# Substitutions in an antibody Fv modelled against an archaeal DUF424 domain-containing protein

Target sequence: MPQLSRKEKGSEIVITICDSELFGENFQEGDVKLEIDESFYGGEEATVDECLDALKEATIANMVGSIVEHAIEIGYVDPENVLEVEGVPHAQMARL

Starting Fv: VH: EVQLVQSGAEVKKPGESLKISCKGSGYSSRSSLYGWVRQMPGKGLEWMGIIDSGLSEMRYSPSFQGQVTISADKSISTAYLQWSSLKASDTAMYYCARPGILFEGFTFWGQGTLVTVSS VL: DIVMTQSPDSLAVSLGERATINCKSSQSVYHDFFGGNLLAWYQQKPGQPPKLLIYWASTRASGVPDRFSGSGSGTDFTLTISSLQAEDVAVYYCQQADIRLSTFGQGTKVEIK

Computed backbone of the complex, before any changes:
Amino acid sequence: MPQLSRKEKGSEIVITICDSELFGENFQEGDVKLEIDESFYGGEEATVDECLDALKEATIANMVGSIVEHAIEIGYVDPENVLEVEGVPHAQMARL
Amino acid sequence: EVQLVQSGAEVKKPGESLKISCKGSGYSSRSSLYGWVRQMPGKGLEWMGIIDSGLSEMRYSPSFQGQVTISADKSISTAYLQWSSLKASDTAMYYCARPGILFEGFTFWGQGTLVTVSS
Amino acid sequence: DIVMTQSPDSLAVSLGERATINCKSSQSVYHDFFGGNLLAWYQQKPGQPPKLLIYWASTRASGVPDRFSGSGSGTDFTLTISSLQAEDVAVYYCQQADIRLSTFGQGTKVEIK
Repeated sequence: MPQLSRKEKGSEIVITICDSELFGENFQEGDVKLEIDESFYGGEEATVDECLDALKEATIANMVGSIVEHAIEIGYVDPENVLEVEGVPHAQMARL
Repeated sequence: EVQLVQSGAEVKKPGESLKISCKGSGYSSRSSLYGWVRQMPGKGLEWMGIIDSGLSEMRYSPSFQGQVTISADKSISTAYLQWSSLKASDTAMYYCARPGILFEGFTFWGQGTLVTVSS
Repeated sequence: DIVMTQSPDSLAVSLGERATINCKSSQSVYHDFFGGNLLAWYQQKPGQPPKLLIYWASTRASGVPDRFSGSGSGTDFTLTISSLQAEDVAVYYCQQADIRLSTFGQGTKVEIK
């Protein structure tokens, strides 16, 4: 189940989306680490559609897990910019 | 393997135009963000600006706004830094650089392009 | 713009001794994006591009020896080389690493005493 967090600060809308079953896990392949800190990623359970709607507003987004493939499908994430560590996809989006 | 390969050294005269390039390859060749950093001879690093090649959005340091043009062609994974009229004070090493996907700072750096502007 | 000020401008340290470089920002570099400080450290040797050493104030970049460490928060940051080696002779830069508007410190030259 993805969890969605939305934070506003000034002109920033920061969206984090992470599957709840990944919280507290650490993944590593070689020198590449992906650490899932619940204090950063924790939020409310949300549907895929709710997560994609939130991404529309985002000035910064950080996505881990199942949502990444959905973000690729709607063109928010370039599949070549996805970091995958131990089968866990991670992607970020930032508007300049 | 991630690489940023810049165009070769340039020797120019004041008033001439110039466009230098930075081509990404490997994992980063599909990245959308390219930054430019100036280093004048014997001086420190200066952040010039950044471009998102996918969205054609750019930001400039106030010191460089209106002084240079940053552009990109995503189809060939290439970013550009351009002057319409060079000055002697533009003599410097110019680096392209990009963050990794964690936006951690400049993880990848090109080899630099030395630009010499003299009469 | 956030001004990044390094101290000292140059530093001479005996081989095997600790080197400490300070970096102070004119404003907090804490950013809600990652819940952390957007502060990076770079090493630059003559004739080479800079190399990222530390990001997010304290996270060591891939392949960087563990004698390099970063610390600090808010506006005051430190790069420490716990046991200086000959290959560590370089200029070191801090950076406020916001992708929308970033600034470098003026640099600190580290030499062997």

In the starting model, the Fv surrounded the target's C-terminal residue, L96, and reached across a strand surface including V14, I60, L83, Q92 and A94. Salt bridges to K9, E12, D78 and E80 flanked this site. All structures were computed, and the effect of each substitution was inferred from the predicted interface rather than measured.

Binder residues carry the prefix VH or VL, and unprefixed residues belong to the target. Numbering is sequential along each chain. Each design was made from, and compared with, the best so far, called the working design.

## 1. VH L102F, VL F34I and VL R100I

With VH L102F, VL F34I and VL R100I, predicted engagement with the target faded. No reliable pose emerged, so new contacts could not be assigned. Previously, VH L102 had grazed H90 and Q92, and VL F34 had rested on Q92. VL R100 in CDR-L3 had formed a salt bridge with E12 and hydrogen bonds to the T59 and R95 backbones. Isoleucine can make neither interaction, a plausible but unisolated cause. The substitutions were discarded.

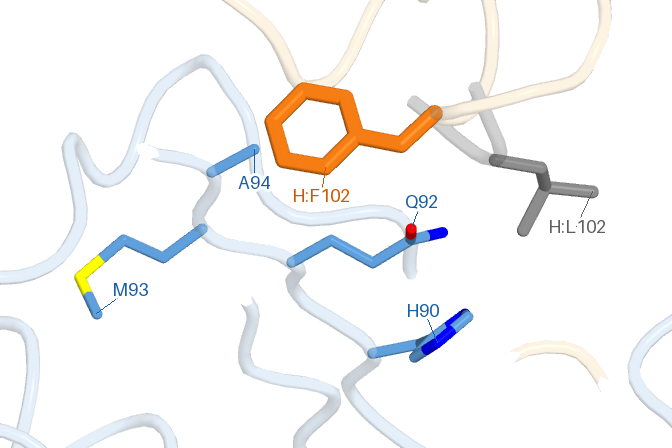
VH L102F, laid onto the earlier pose near H90, Q92, M93 and A94, with the old side chain gray, the new one orange and target residues blue. Only one of the repeated predictions is pictured each time, with dashes for its possible hydrogen bonds; the description keeps to bonds found in a majority of the models.

## 2. VH E57I and VL F34M

When VH E57I and VL F34M were applied, predicted binding went down, and the Fv could not be placed with confidence. VH E57 in CDR-H2 had lain against L96 and hydrogen-bonded to its backbone. Losing that polar group may have mattered, as may losing the VL F34 ring beside Q92. Neither substitution was kept.

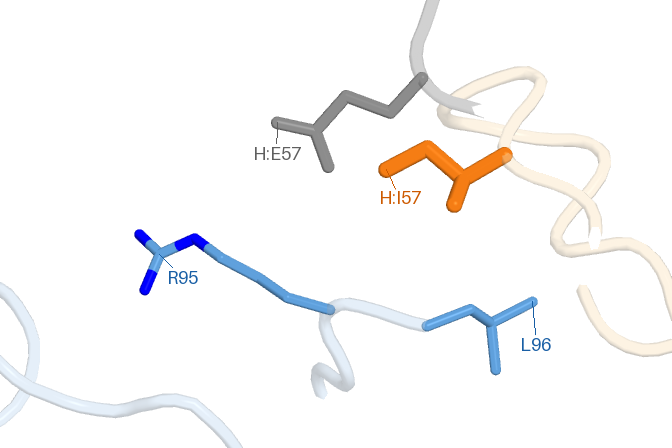
VH E57I beside R95 and L96.

## 3. VL F34Y

With VL F34Y, the modelled association seemed to hold. The CDR-L1 ring moved from Q92 to I60, and the added hydroxyl gained no hydrogen bond. One packing contact apparently replaced another of similar value, and the working design was unchanged.

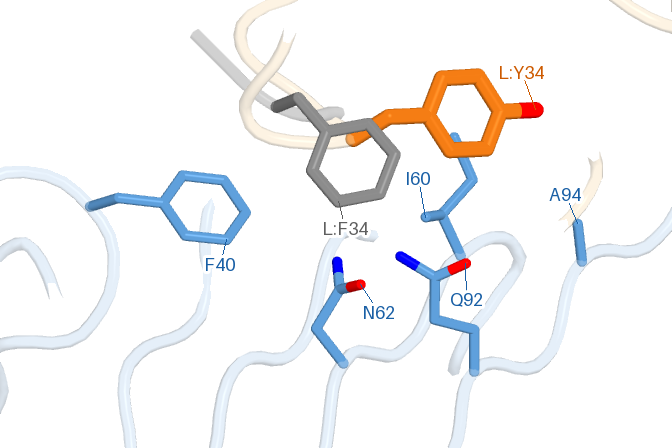
VL F34Y among F40, I60, N62, Q92 and A94.

## 4. VH I101H

The VH I101H design was predicted to outperform the working design. Both side chains at this CDR-H3 position lay against L83, so the visible changes were elsewhere. VH S29 gained D78, VH L102 gained Q92, and VL F33 exchanged Q92 for K9, while VH R30 lost its packing against E80. The flat imidazole may have let the surrounding loops settle more favorably. This became the working design.

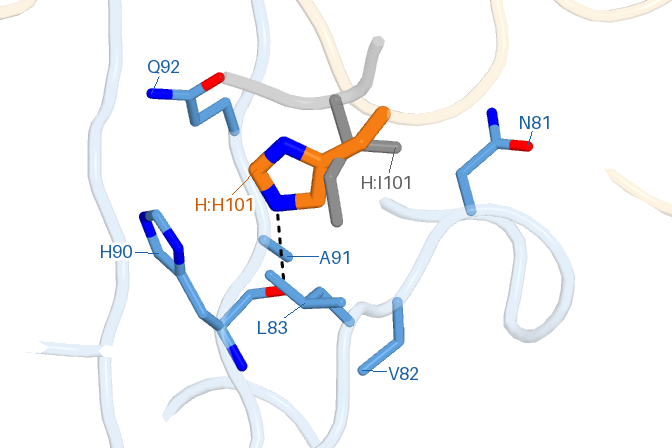
VH I101H near N81, V82, L83, H90 and Q92.

## 5. VH S29Y, VH G54H and VH H101F

With VH S29Y, VH G54H and VH H101F, predicted engagement intensified. The pose shifted, and VH Y29 gave up the serine's contacts with D78 to rest on L83. VH H54 hydrogen-bonded to the G75 backbone and lay against V77 and D78, where glycine had made no lasting contact. VH F101 extended from L83 to H90 and Q92, while VH L55 gained M93.

The larger rings probably covered more of the exposed surface, although their contributions could not be separated. All three were carried forward.

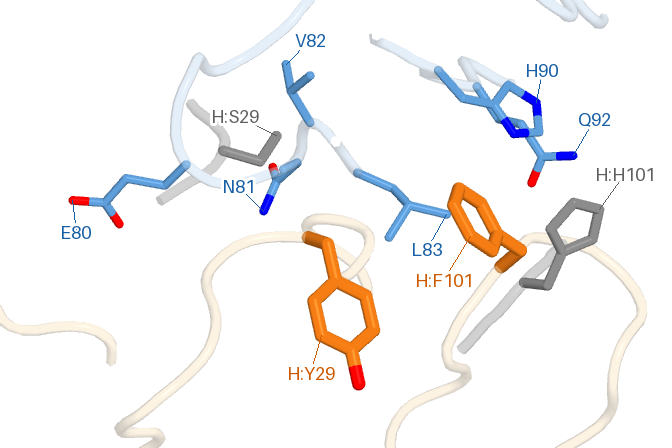
VH H101F and VH S29Y near N81, L83, H90 and Q92, with the old binder laid onto the new pose.

## 6. VH S31R, VL D32L and VL F33Y

When VH S31R, VL D32L and VL F33Y were introduced, computed binding fell. VH R31 gained contacts with E80 and N81. VL Y33 left the K7–K9 strand for F40, I60 and a hydrogen bond to N62. VL L32 still touched K9 but could not keep the aspartate's salt bridge, and VL S62 lost its hydrogen bond to D31. These losses may have outweighed the gains, and the design was set aside.

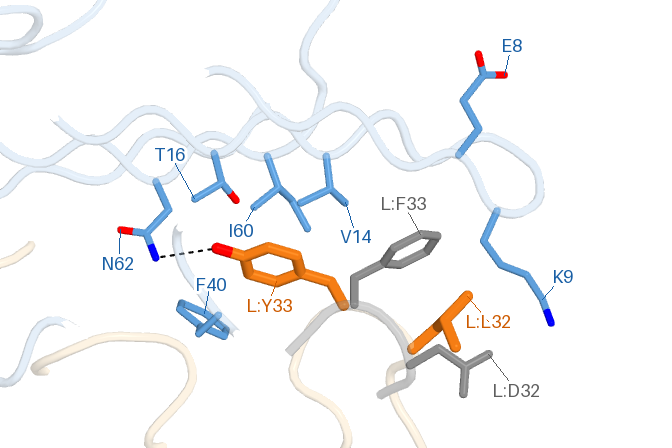
VL F33Y and VL D32L near K9, V14, F40, I60 and N62.

## 7. VH S32T, VH I51M and VL F34Y

With VH S32T, VH I51M and VL F34Y, the predicted association appeared unchanged. VH T32 pressed closer to N81, whereas VL Y34 loosened the phenylalanine's contacts with F40 and I60. VH M51, like the isoleucine, only brushed L96. Small gains and losses may have cancelled, and none of the substitutions was retained.

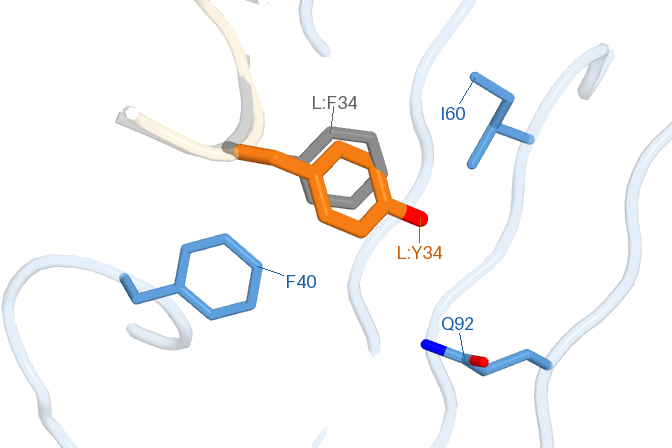
VL F34Y beside F40, I60 and Q92.

## 8. VH L33V

The VH L33V design underperformed the working design in the prediction. The CDR-H1 leucine had helped enclose L96, but valine made no persistent target contact. The VL S62 hydrogen bond to D31 also disappeared. Valine is a carbon shorter and probably could not reach the target's terminal side chain, so leucine stayed.

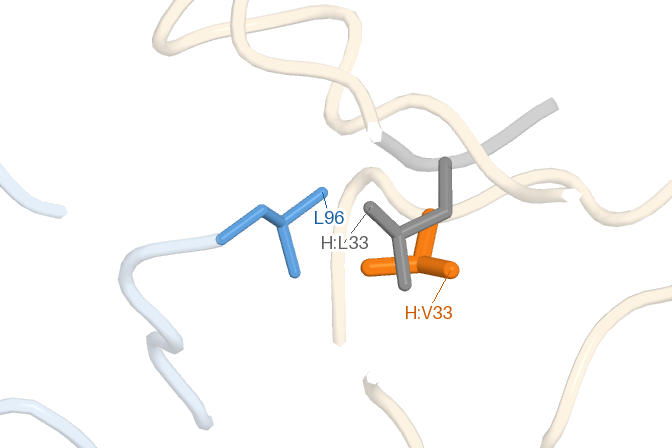
VH L33V beside L96.

## 9. VH S31A and VH L55I

With VH S31A and VH L55I, predicted engagement faded sharply. VH A31 skimmed N81 as the serine had, but VH I55 lost the leucine's contacts with M93 and R95. The pose shifted, breaking the VH H54 hydrogen bond to G75 and the VH E57 salt bridge with R95. Isoleucine branches closer to the backbone and may have fitted CDR-H2 poorly here, though it was not tested alone. Both substitutions were dropped.

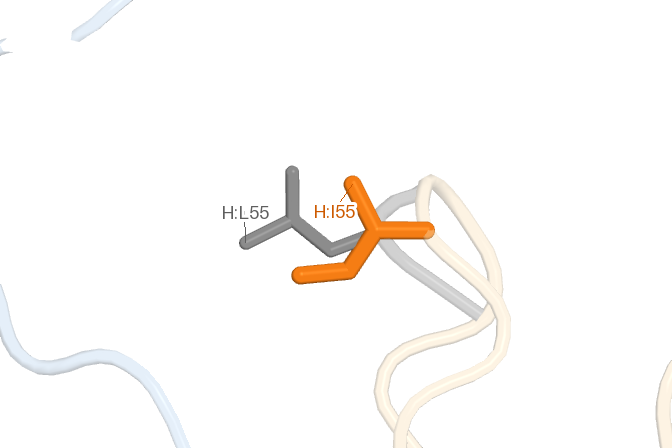
VH L55I, with the old binder laid onto the new pose and no target residue close enough to be drawn.

## 10. VL R100W

When VL R100W was applied, predicted binding dropped steeply, and no dependable pose remained. Arginine had linked E12, the T59 and R95 backbones, and L96. Tryptophan offers a broad nonpolar surface but no positive charge and much less hydrogen-bonding capacity. Together with design 1, this suggested that the site needed arginine's charge and reach. Arginine was retained.

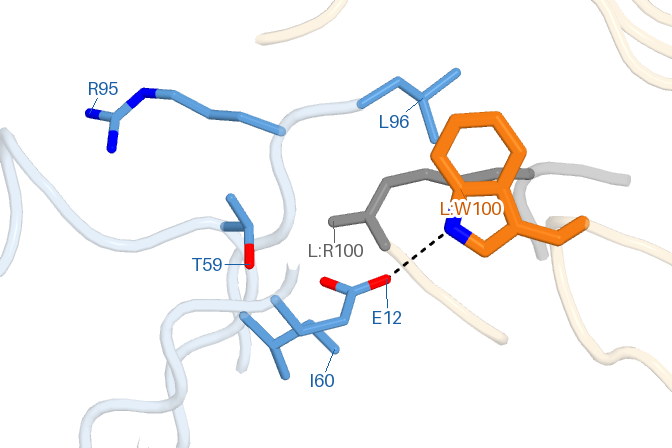
VL R100W among E12, T59, I60, R95 and L96.

## 11. VH Y29L and VL I99N

With VH Y29L and VL I99N, the modelled association seemed to deteriorate. VH L29 left L83 and only grazed E80, N81 and V82. Polar VL N99 lost the isoleucine's contact with L96, and neighboring VL R100 lost its hydrogen bond to T59. Each substitution removed packing against a target leucine, so either could have been responsible. Neither was kept.

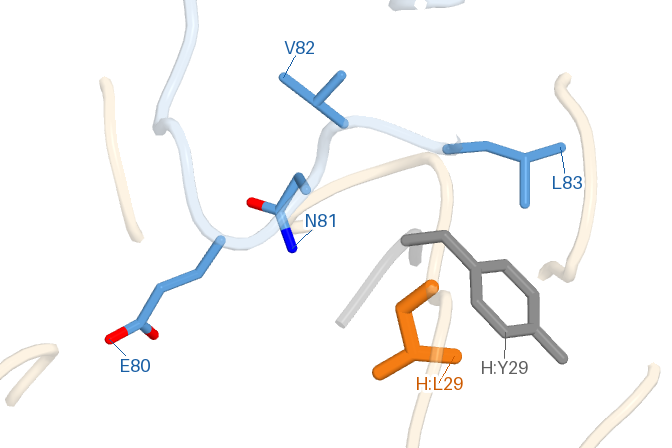
VH Y29L near E80, N81, V82 and L83.

## 12. VH L55F

The VH L55F design was predicted to surpass the working design. Phenylalanine preserved the contacts with M93 and R95 and added Y76. VH R30 gained packing against H90 and hydrogen bonds to the K33 and Q92 backbones, although some packing was lost at V77, L83 and L96. The ring probably filled the surface between Y76 and M93 better than either aliphatic side chain. It entered the working design.

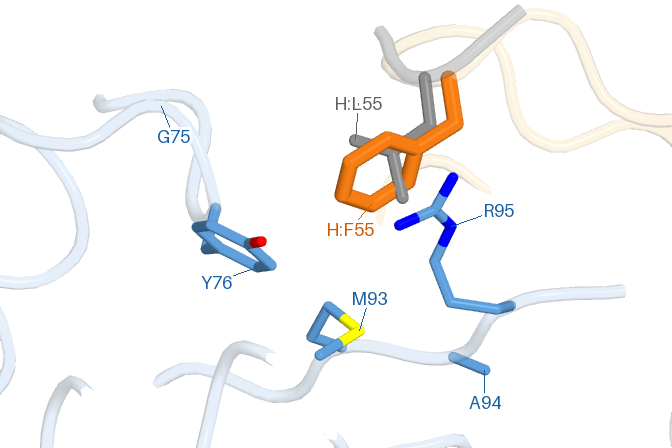
VH L55F beside Y76, M93 and R95.

## 13. VH Y27D, VL F34L and VL S62K

With VH Y27D, VL F34L and VL S62K, predicted engagement remained steady. VH D27, like the tyrosine, made no lasting contact. VL K62 in CDR-L2 formed a salt bridge with D31, but VL L34 loosened from F40, and VH R30 lost the contacts gained in design 12. The new charge pair may merely have offset those losses. The working design stood.

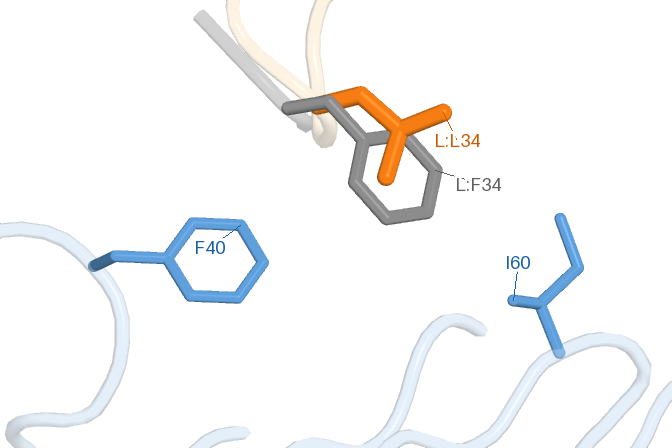
VL F34L beside F40 and I60.

## 14. VL F34Y

When VL F34Y was applied alone to this working design, computed binding went down. Tyrosine lost the phenylalanine's contact with F40 and found no stable replacement. VH R30 lost K33, L83 and H90, although VH Y29 and VH F101 regained L83. The contacts did not clearly explain why a substitution tolerated in design 3 was costly here. It was not adopted.

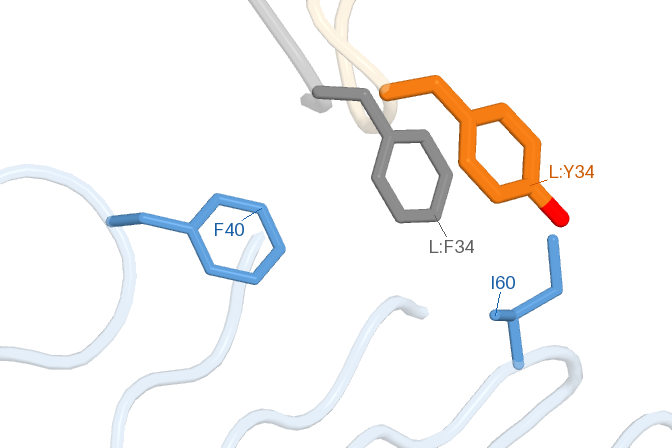
VL F34Y near F40 and I60.

## 15. VH D52N, VL F34Y and VL G36V

With VH D52N, VL F34Y and VL G36V, the predicted association improved. VH N52 stayed against L96 and added a hydrogen bond to the A94 backbone, consistent with an amide's ability to donate where a carboxylate cannot. VL Y34 now lay against F40 and I60 and hydrogen-bonded to N62.

VL V36 made no lasting target contact, but replacing a flexible glycine may have reshaped CDR-L1. Given design 14, the tyrosine's fit appeared to depend on one or both companion substitutions. All three were carried forward.

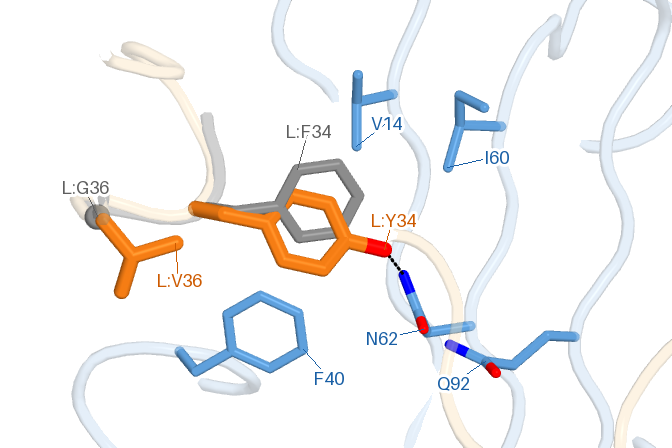
VL F34Y and VL G36V near V14, F40, I60, N62 and Q92.

## 16. VH Y27L and VL S62D

The design carrying VH Y27L and VL S62D was predicted to perform like the working design. Both positions were peripheral before and after, with VH L27 brushing E80 and VL D62 brushing D31. Such loose contact may explain why an acid was tolerated near another acid. Neither substitution was kept.

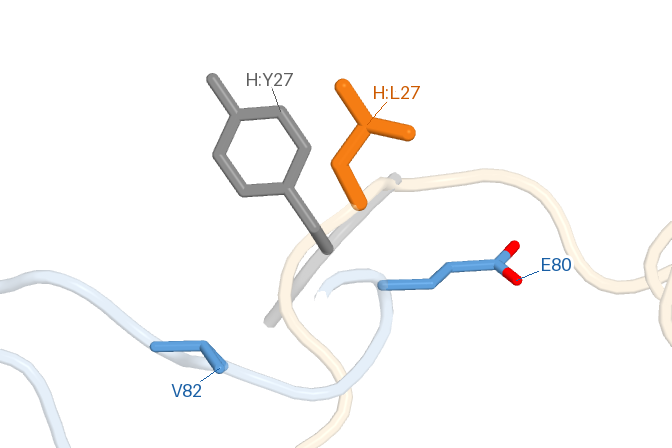
VH Y27L near E80 and V82.

## 17. VH S28G and VL F33P

With VH S28G and VL F33P, predicted engagement strengthened. VH G28 remained at the margin of L83. VL P33 kept K7 and V14 and exchanged T16 and F40 for E8, K9 and E12. Elsewhere, VH H54 regained V77, VH L102 gained I60, and VH R98 hydrogen-bonded to N81 as VH S31 let it go. Compact, rigid proline may have seated CDR-L1 against these strands, though a contribution from the glycine could not be excluded. Both were retained.

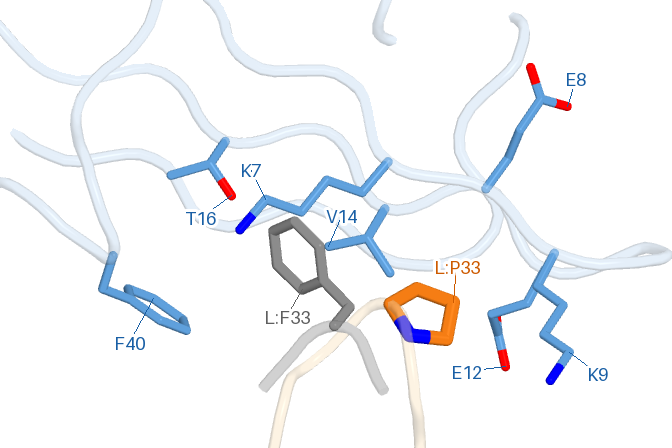
VH S28G's companion substitution, VL F33P, near K7, E8, K9, E12 and V14.

## The resulting Fv

Design 17 was the best overall, with a confidently modelled interface and far better predicted binding than the starting Fv. It carried VH S28G, S29Y, D52N, G54H, L55F and I101F, together with VL F33P, F34Y and G36V.

Final Fv: VH: EVQLVQSGAEVKKPGESLKISCKGSGYGYRSSLYGWVRQMPGKGLEWMGIINSHFSEMRYSPSFQGQVTISADKSISTAYLQWSSLKASDTAMYYCARPGFLFEGFTFWGQGTLVTVSS VL: DIVMTQSPDSLAVSLGERATINCKSSQSVYHDPYGVNLLAWYQQKPGQPPKLLIYWASTRASGVPDRFSGSGSGTDFTLTISSLQAEDVAVYYCQQADIRLSTFGQGTKVEIK

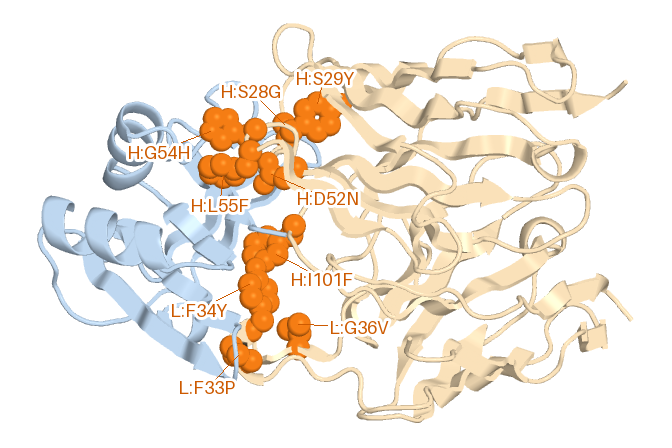
The final complex, with the target pale blue, the binder pale orange and side chains that differ from the start as orange spheres.

## What the predictions favor

The predictions favored enclosing the target's C terminus. Nonpolar VH L33, VH I50 and VL I99 surrounded the L96 side chain, while polar VH N52, VH E57, VH R59 and VL R100 bonded to the backbone of A94–L96. Complementary charges paired VL R100 with E12, VH E57 with R95, and VL D32 with K9.

Around this core, rings were favored: VH F55 against Y76, M93 and R95, VH F101 against H90 and Q92, and VH H54 beside G75–D78. In CDR-L1, VL P33 along K7–K9 and VL Y34 against F40, I60 and N62 were favored only as parts of combinations. VH position 27 and VL position 62 appeared tolerant.

The predictions disfavored designs that shortened the nonpolar side chains around L96 or made them polar, placed isoleucine at VH position 55, or replaced the paired charges with hydrophobic residues, above all at VL R100. Several of these lessons came from combined substitutions, and the varied results for VL F34Y cautioned against assuming that a substitution transfers between backgrounds.